Engineer: The surface to cover is a patch of helices and adjoining loops on a bacterial VOC family protein.

The target is: MGAKYAHTNLIARDWRRLATFYERVFGCTPASQERDLSGKWIEDATTIDGVHIRGIHLLLPGWGSSGPTLEIFQYSPQGPELSKEINRLGFGHIAFRVDDVEAVRRAVIANGGRDYGEQVTTRIPGEGAITFVYMADPEGNIIELQSWAAEESRGTTNRPPASSWGG

The starting minibinder is: MSEKELARLFEEAKKEYRDEEGWYPAALVDKETGEAELFSTTFDTFDEAAENIKDAPEFALYLFDEDGKLLKEAV

This is the structural model for those sequences.
């Protein structure tokens, strides 16, 4: 018996716009046909009378065609919008390991995202050096960009971030 | 930004440009290092990025038409 991670879901105000962001910045690709869901079965599943769901699954980079997806859904009716703070209880953020954090940060901003925190490099004992930054996508969902380097020789200066490394 | 530098940015952005209705060549430039992200975007996405760089003052944004005329800028 086992489990396989299937997807992480984002609820979007504009699912096409948000999907375009993840495709252009992170190289995500369509993993499904466009969803257009309604009827009693989905009303029962969501406990929302009259619900209509549109969206898509995007393949996450690095996993091949059978890997997990980012599921981006847009609901009608839309639920309340809550602030997206990094320490809010619940699902926090998703992370992408990238080759060049600064270059991907520029791509995030170019495509309508923004900085959330500052970029930092720090050492995690036994794991190596991580360079990372928390950003927000165009709808304010927090994303982490990260890159890792092998643990360096003794004597390297460590600069702790304002916010801790997350996972 | 000089007219010559803008022309260079346009020519580089055009290499990444998709000829789709409503999409335009664009550049996001780090004013301190000269590094640039060259891409294509829409007016609405450009306006979002322009608002967001108010919190990242090292960046400038430029949007061009298909012929290289500067349509919008945020510095």
């Amino acid at each position: 018996m086992g489990a396989k991670y299937a997807h992480t879901n984002l609820i979007a105000r504009d699912w096409r716009r948000l999907a375009t962001f993840y495709e252009r910045v992170f190289g995500c690709t369509p993993a499904s046909q466009e969803r257009d869901l309604s009827g009693k079965w989905i009303e029962d599943a969501t406990t929302i009378d009259g619900v209509h769901i549109r969206g898509i699954h995007l393949l996450l980079p690095g996993w091949g065609s059978s890997g997990p997806t980012l599921e981006i859904f847009q609901y009608s009716p839309q639920g309340p919008e809550l602030s997206k703070e990094i320490n809010r209880l619940g699902f926090g953020h998703i992370a992408f390991r990238v080759d060049d954090v600064e270059a991907v940060r520029r791509a995030v901003i170019a495509n309508g995202g923004r900085d959330y925190g500052e970029q930092v490099t720090t050492r995690i004992p036994g794991e190596g050096a991580i360079t990372f930054v928390y950003m927000a996508d165009p709808e304010g969902n927090i994303i982490e960009l990260q890159s890792w380097a092998a643990e360096e020789s003794r004597g390297t200066t460590n600069r702790p971030p304002a916010s801790s490394w997350g996972g | 930004m000089s007219e010559k530098e803008l022309a260079r940015l346009f020519e580089e952005a055009k290499k990444e440009y998709r000829d789709e209705e409503g999409w335009y060549p664009a550049a996001l430039v780090d004013k301190e290092t000269g590094e640039a992200e060259l891409f294509s975007t829409t007016f609405d996405t450009f306006d979002e990025a322009a608002e967001n760089i108010k919190d990242a003052p090292e960046f400038a944004l430029y949007l061009f038409d298909e012929d290289g005329k500067l349509l919008k800028e945020a510095v």

Analyst: Every structure and effect on binding here is computed from a model's assessment of the interface, not measured. Each candidate is compared with the reference, the best design so far.

Engineer: What about valine in place of Glu37, on the binder's second strand?

Analyst: The starting binder has no reliable placement, so its contacts are unknown. Predicted affinity falls. The candidate cannot be placed either, leaving the drop unexplained.

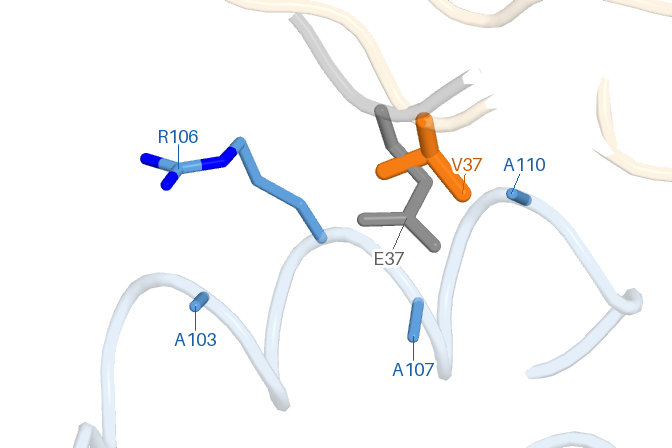
Valine (new, orange) in place of Glu37 (old, gray), with target Ala103, Arg106, Ala107 and Ala110 in blue. In every panel, a dashed line is a polar contact in that particular model; the text goes by what most predictions agree on, which may be fewer bonds.

Engineer: And valine in place of Glu35, methionine in place of Phe39 and lysine in place of Phe59, all on strands?

Analyst: The predicted effect is negative. Placement remains uncertain, so there are no contacts to interpret.

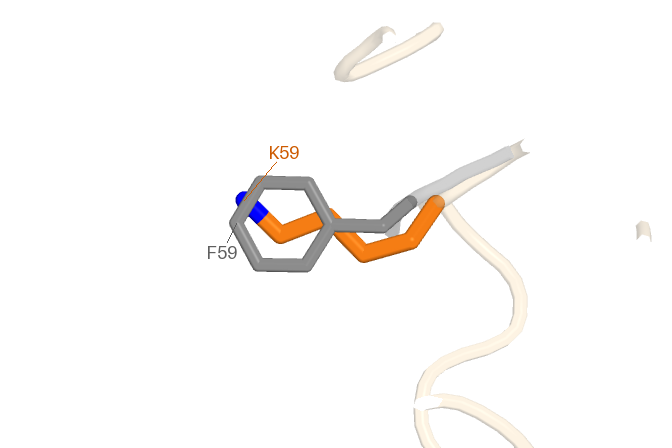
Lysine in place of Phe59, with the old binder overlaid on the new pose and no target residue nearby.

Engineer: Valine in place of Phe39, with serine in place of Ala49 on the second helix?

Analyst: Predicted affinity rises, making this the reference. The binder now docks credibly: Val39 meets target Ala110, and Ser49 hydrogen-bonds to the target backbone at Ile109, Ala110 and Gly112. That hydroxyl may anchor the helix, though either mutation could be responsible.

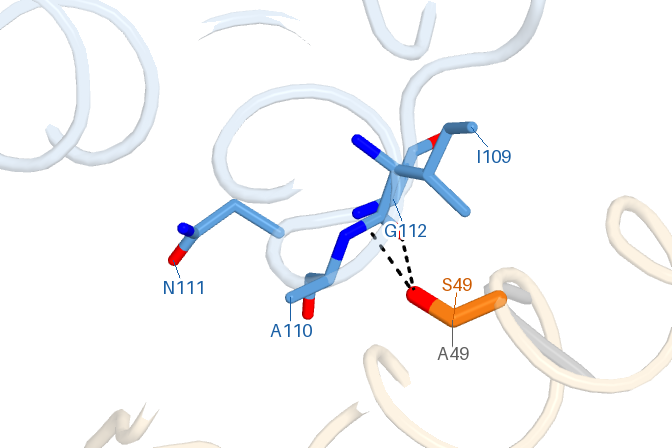
Serine in place of Ala49, with target Ile109, Ala110, Asn111 and Gly112.

Engineer: Methionine in place of Glu48, which salt-bridges target Arg17 from that helix?

Analyst: Predicted affinity is much higher, and the mutation stays. Methionine lies against target Arg17, Gly112 and Pro138, suggesting that flexible, nonpolar packing suits this spot better than a charge pair.

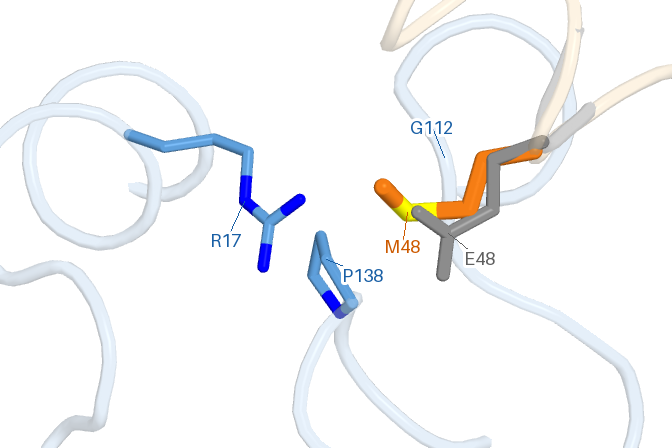
Methionine in place of Glu48, with target Arg17, Gly112 and Pro138.

Engineer: Arginine in place of Trp23 and leucine in place of Thr41? The loop tryptophan rests on target Thr20 and Arg24; the strand threonine has no stable partner.

Analyst: The pair is predicted to be damaging. Arg23 contacts the similarly charged target Arg24, and Leu41 grazes target Ala110 and Asn111. Binder Glu20 gains a salt bridge to Arg24, apparently too little compensation.

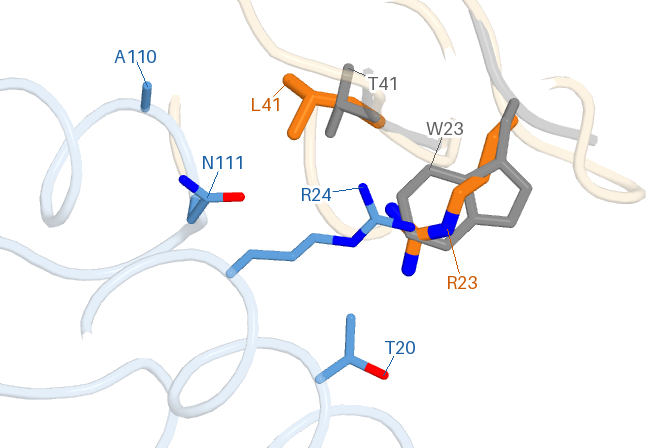
Arginine in place of Trp23 and leucine in place of Thr41, with target Thr20, Arg24, Ala110 and Asn111.

Engineer: Phenylalanine in place of that same Trp23, and threonine in place of the backbone-bonding Ser49?

Analyst: Predicted affinity falls sharply. Phe23 keeps target Arg24 but loses Thr20; Thr49 presses against target Ile109 but loses the Ala110 hydrogen bond. Its extra methyl may crowd the site, though neither mutation is isolated.

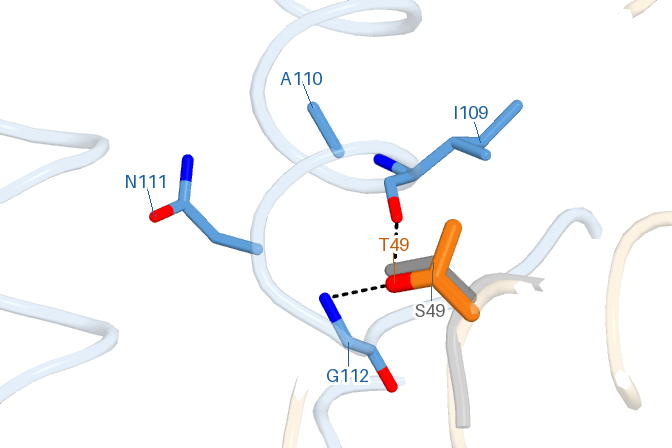
Threonine in place of Ser49, with target Ile109, Ala110, Asn111 and Gly112.

Engineer: Aspartate in place of Trp23, plus tyrosine in place of Leu28, which contacts target Arg106, Ile109 and Ala110 from the first strand?

Analyst: The predicted effect is strongly negative, and the binder's placement becomes uncertain. Tyrosine may be too bulky there, but aspartate could also contribute.

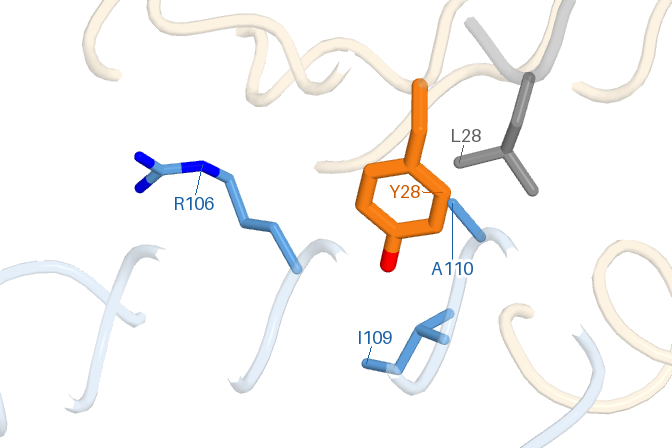
Tyrosine in place of Leu28, with target Arg106, Ile109 and Ala110.

Engineer: In the loop, glycine in place of Arg18, glutamate in place of Asp19 and arginine in place of Trp23? Arg18 sits near target Arg24; Asp19 has no lasting contact.

Analyst: Predicted affinity rises greatly, and all three enter the reference. Gly18 and Glu19 make no steady contacts. Target Arg24 touches binder Arg23, salt-bridges binder Glu20 and hydrogen-bonds to binder Ser40's backbone. Removing Arg18's repulsion or reshaping the loop may help, but similar contacts appear in rejected candidates, so they cannot explain everything.

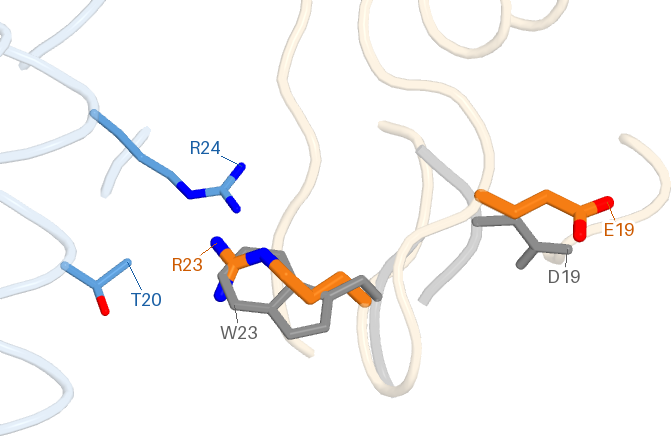
Arginine in place of Trp23 and glutamate in place of Asp19, with target Thr20 and Arg24.

Engineer: Tryptophan in place of Arg23, phenylalanine in place of Val39 and tyrosine in place of Phe59? Val39 now skims target Ala110 and Asn111; Phe59 covers target Arg105, Arg106 and Ile109.

Analyst: Predicted affinity is far lower. Trp23 regains target Thr20, Phe39 meets target Ala110, and Tyr59 hydrogen-bonds to target Glu102 and Arg105. Losing binder Glu20's salt bridge and some strand packing may outweigh those gains.

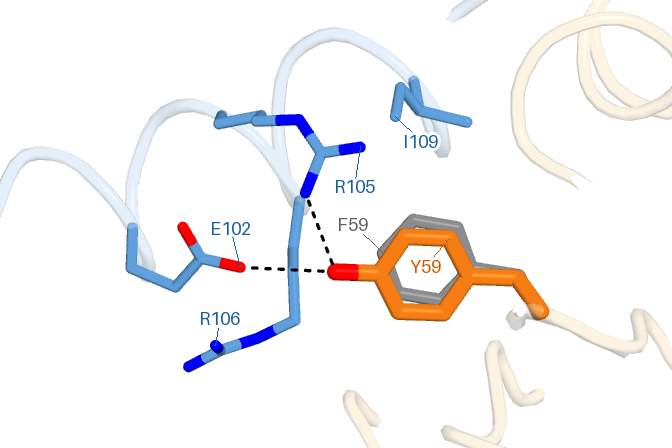
Tyrosine in place of Phe59, with target Glu102, Arg105, Arg106 and Ile109.

Engineer: Glutamate in place of Tyr17, tryptophan in place of Ser40 and aspartate in place of Phe59? Tyr17, on the first helix, brushes target Arg24.

Analyst: Together they are predicted to be very damaging. Glu17 loses contact, and Trp40 only grazes Arg24. Asp59 salt-bridges target Arg106, probably a poor exchange for aromatic packing, while binder Glu58 loses its bridge to target Arg105.

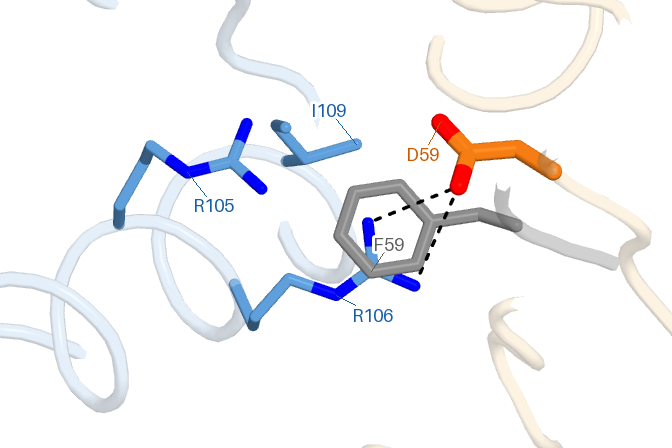
Aspartate in place of Phe59, with target Arg105, Arg106 and Ile109.

Engineer: Tyrosine in place of Asn52? This second-helix residue hydrogen-bonds to the backbone of target Gly112 and Gly113 and leans on Arg114.

Analyst: Predicted affinity is lower. Tyrosine contacts target Ile109, Arg114 and Asp115, hydrogen-bonding to the last. The compact amide's backbone bonds seem more valuable.

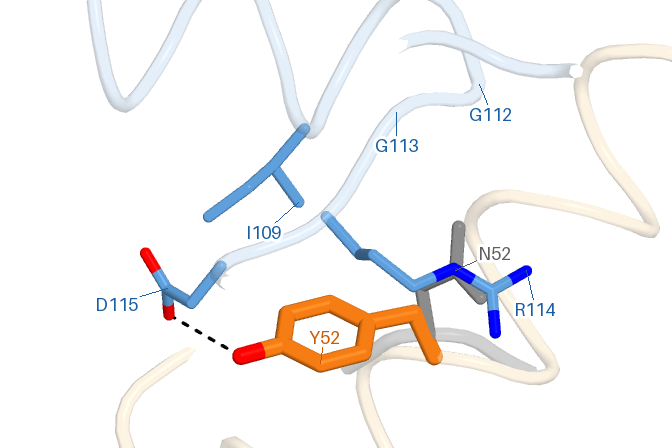
Tyrosine in place of Asn52, with target Ile109, Gly112, Gly113, Arg114 and Asp115.

Engineer: Tryptophan in place of Met48, currently against target Arg17 and Pro138?

Analyst: Predicted affinity falls steeply. Tryptophan merely brushes target Gly112 and Pro138; its rigid rings probably cannot settle where methionine bends to fit.

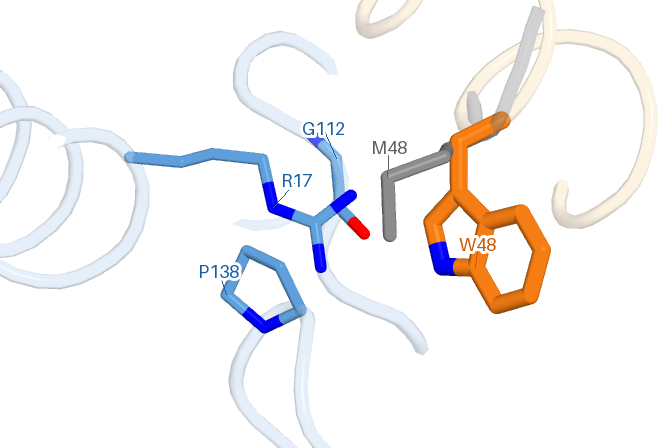
Tryptophan in place of Met48, with target Arg17, Gly112 and Pro138.

Engineer: Aspartate in place of Glu20, target Arg24's partner, with leucine in place of both Val39 and Phe59?

Analyst: The predicted effect is markedly negative. Asp20 keeps the salt bridge and Leu39 meets target Ala110, but Leu59 retains only target Ile109, and binder Met48 leaves target Arg17. Those packing losses are plausible causes.

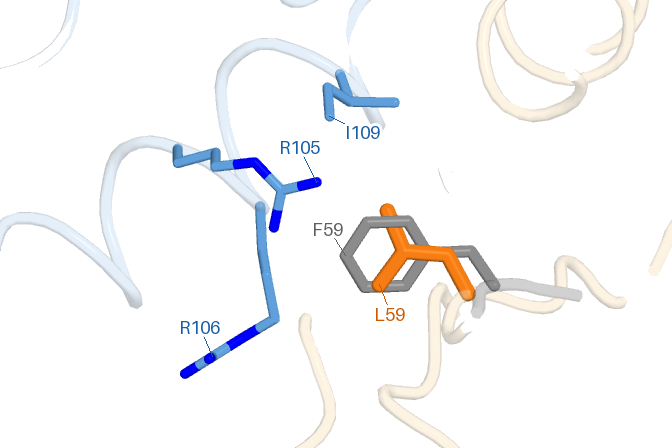
Leucine in place of Phe59, with target Arg105, Arg106 and Ile109.

Engineer: Asparagine in place of Thr45, a helix residue against target Asn111, and aspartate in place of Glu58, the loop partner of target Arg105?

Analyst: Predicted affinity is much lower, with no dependable placement. The shorter acid might fail to reach Arg105, but no contacts confirm that.

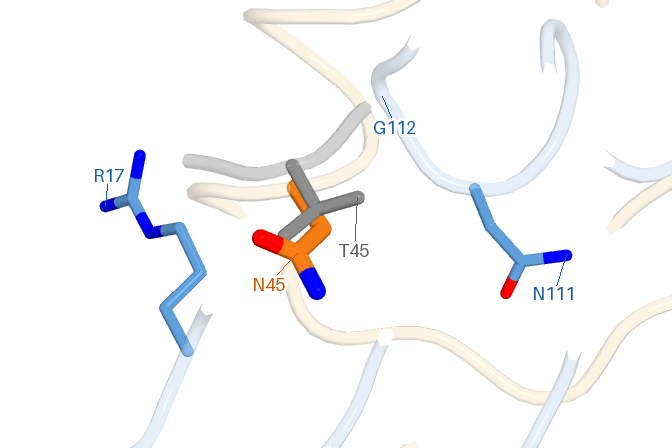
Asparagine in place of Thr45, with target Arg17, Asn111 and Gly112.

Engineer: Leucine in place of both Arg23, beside target Arg24, and Phe59, across target Arg105, Arg106 and Ile109?

Analyst: That is predicted to be severely damaging. Leu23 hardly reaches Arg24, and Leu59 only skims Arg105 and Ile109. Leucine may be too short at either position.

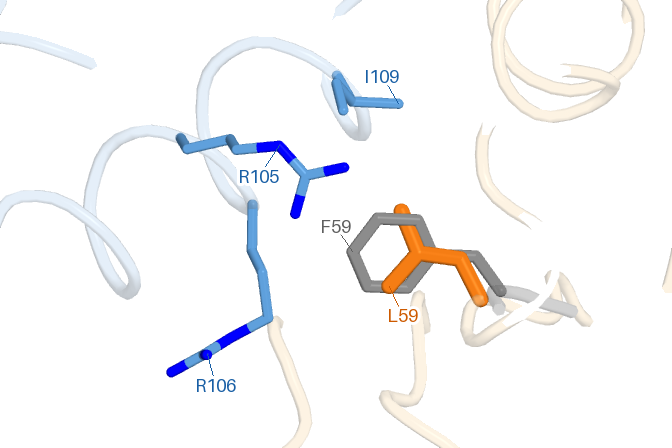
Leucine in place of Phe59, with target Arg105, Arg106 and Ile109.

Engineer: Glutamine in place of Glu20, which salt-bridges target Arg24?

Analyst: Predicted affinity falls. The bridge becomes a hydrogen bond, and binder Ser40 loses its backbone bond to Arg24. With size nearly unchanged, charge probably matters.

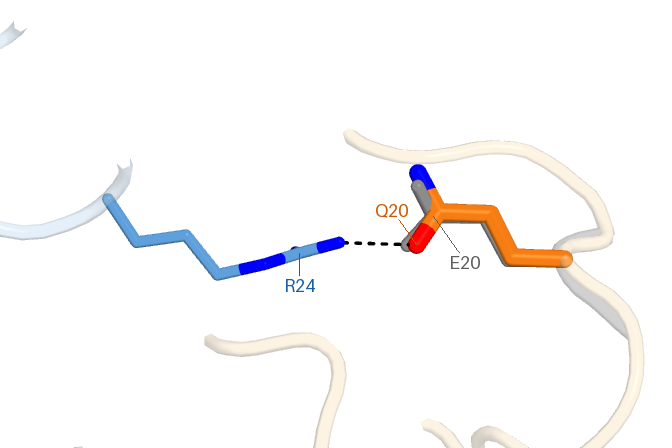
Glutamine in place of Glu20, with target Arg24.

Engineer: Which design is best overall?

Analyst: The one carrying Gly18, Glu19, Arg23, Val39, Met48 and Ser49. Its interface is confidently modelled, and its predicted affinity is far higher than the starting binder's.

Its sequence is: MSEKELARLFEEAKKEYGEEEGRYPAALVDKETGEAELVSTTFDTFDMSAENIKDAPEFALYLFDEDGKLLKEAV

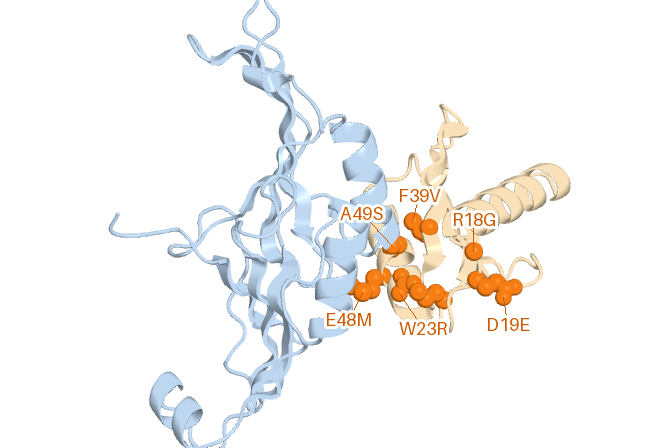
The final complex, with the target pale blue, the binder pale orange and mutated side chains as orange spheres.

Engineer: What does this target want from a binder?

Analyst: The predictions favor flexible, nonpolar Met48 against target Arg17 and Pro138, compact Asn52 bonding to the target backbone, and acidic Glu20 facing target Arg24. Single mutations support all three.

Combined mutations suggest a small hydroxyl at binder position 49, with aliphatic Leu28 and aromatic Phe59 covering the target helix around Arg106 and Ile109. Binder Glu37 and Thr45 add packing, Glu58 pairs with target Arg105, and the Gly18, Glu19 and Arg23 loop is favored as a set.

The predictions discourage bulky rings at binder positions 48 and 52, neutralizing Glu20 and, less certainly, replacing Phe59 or enlarging Leu28 or Ser49.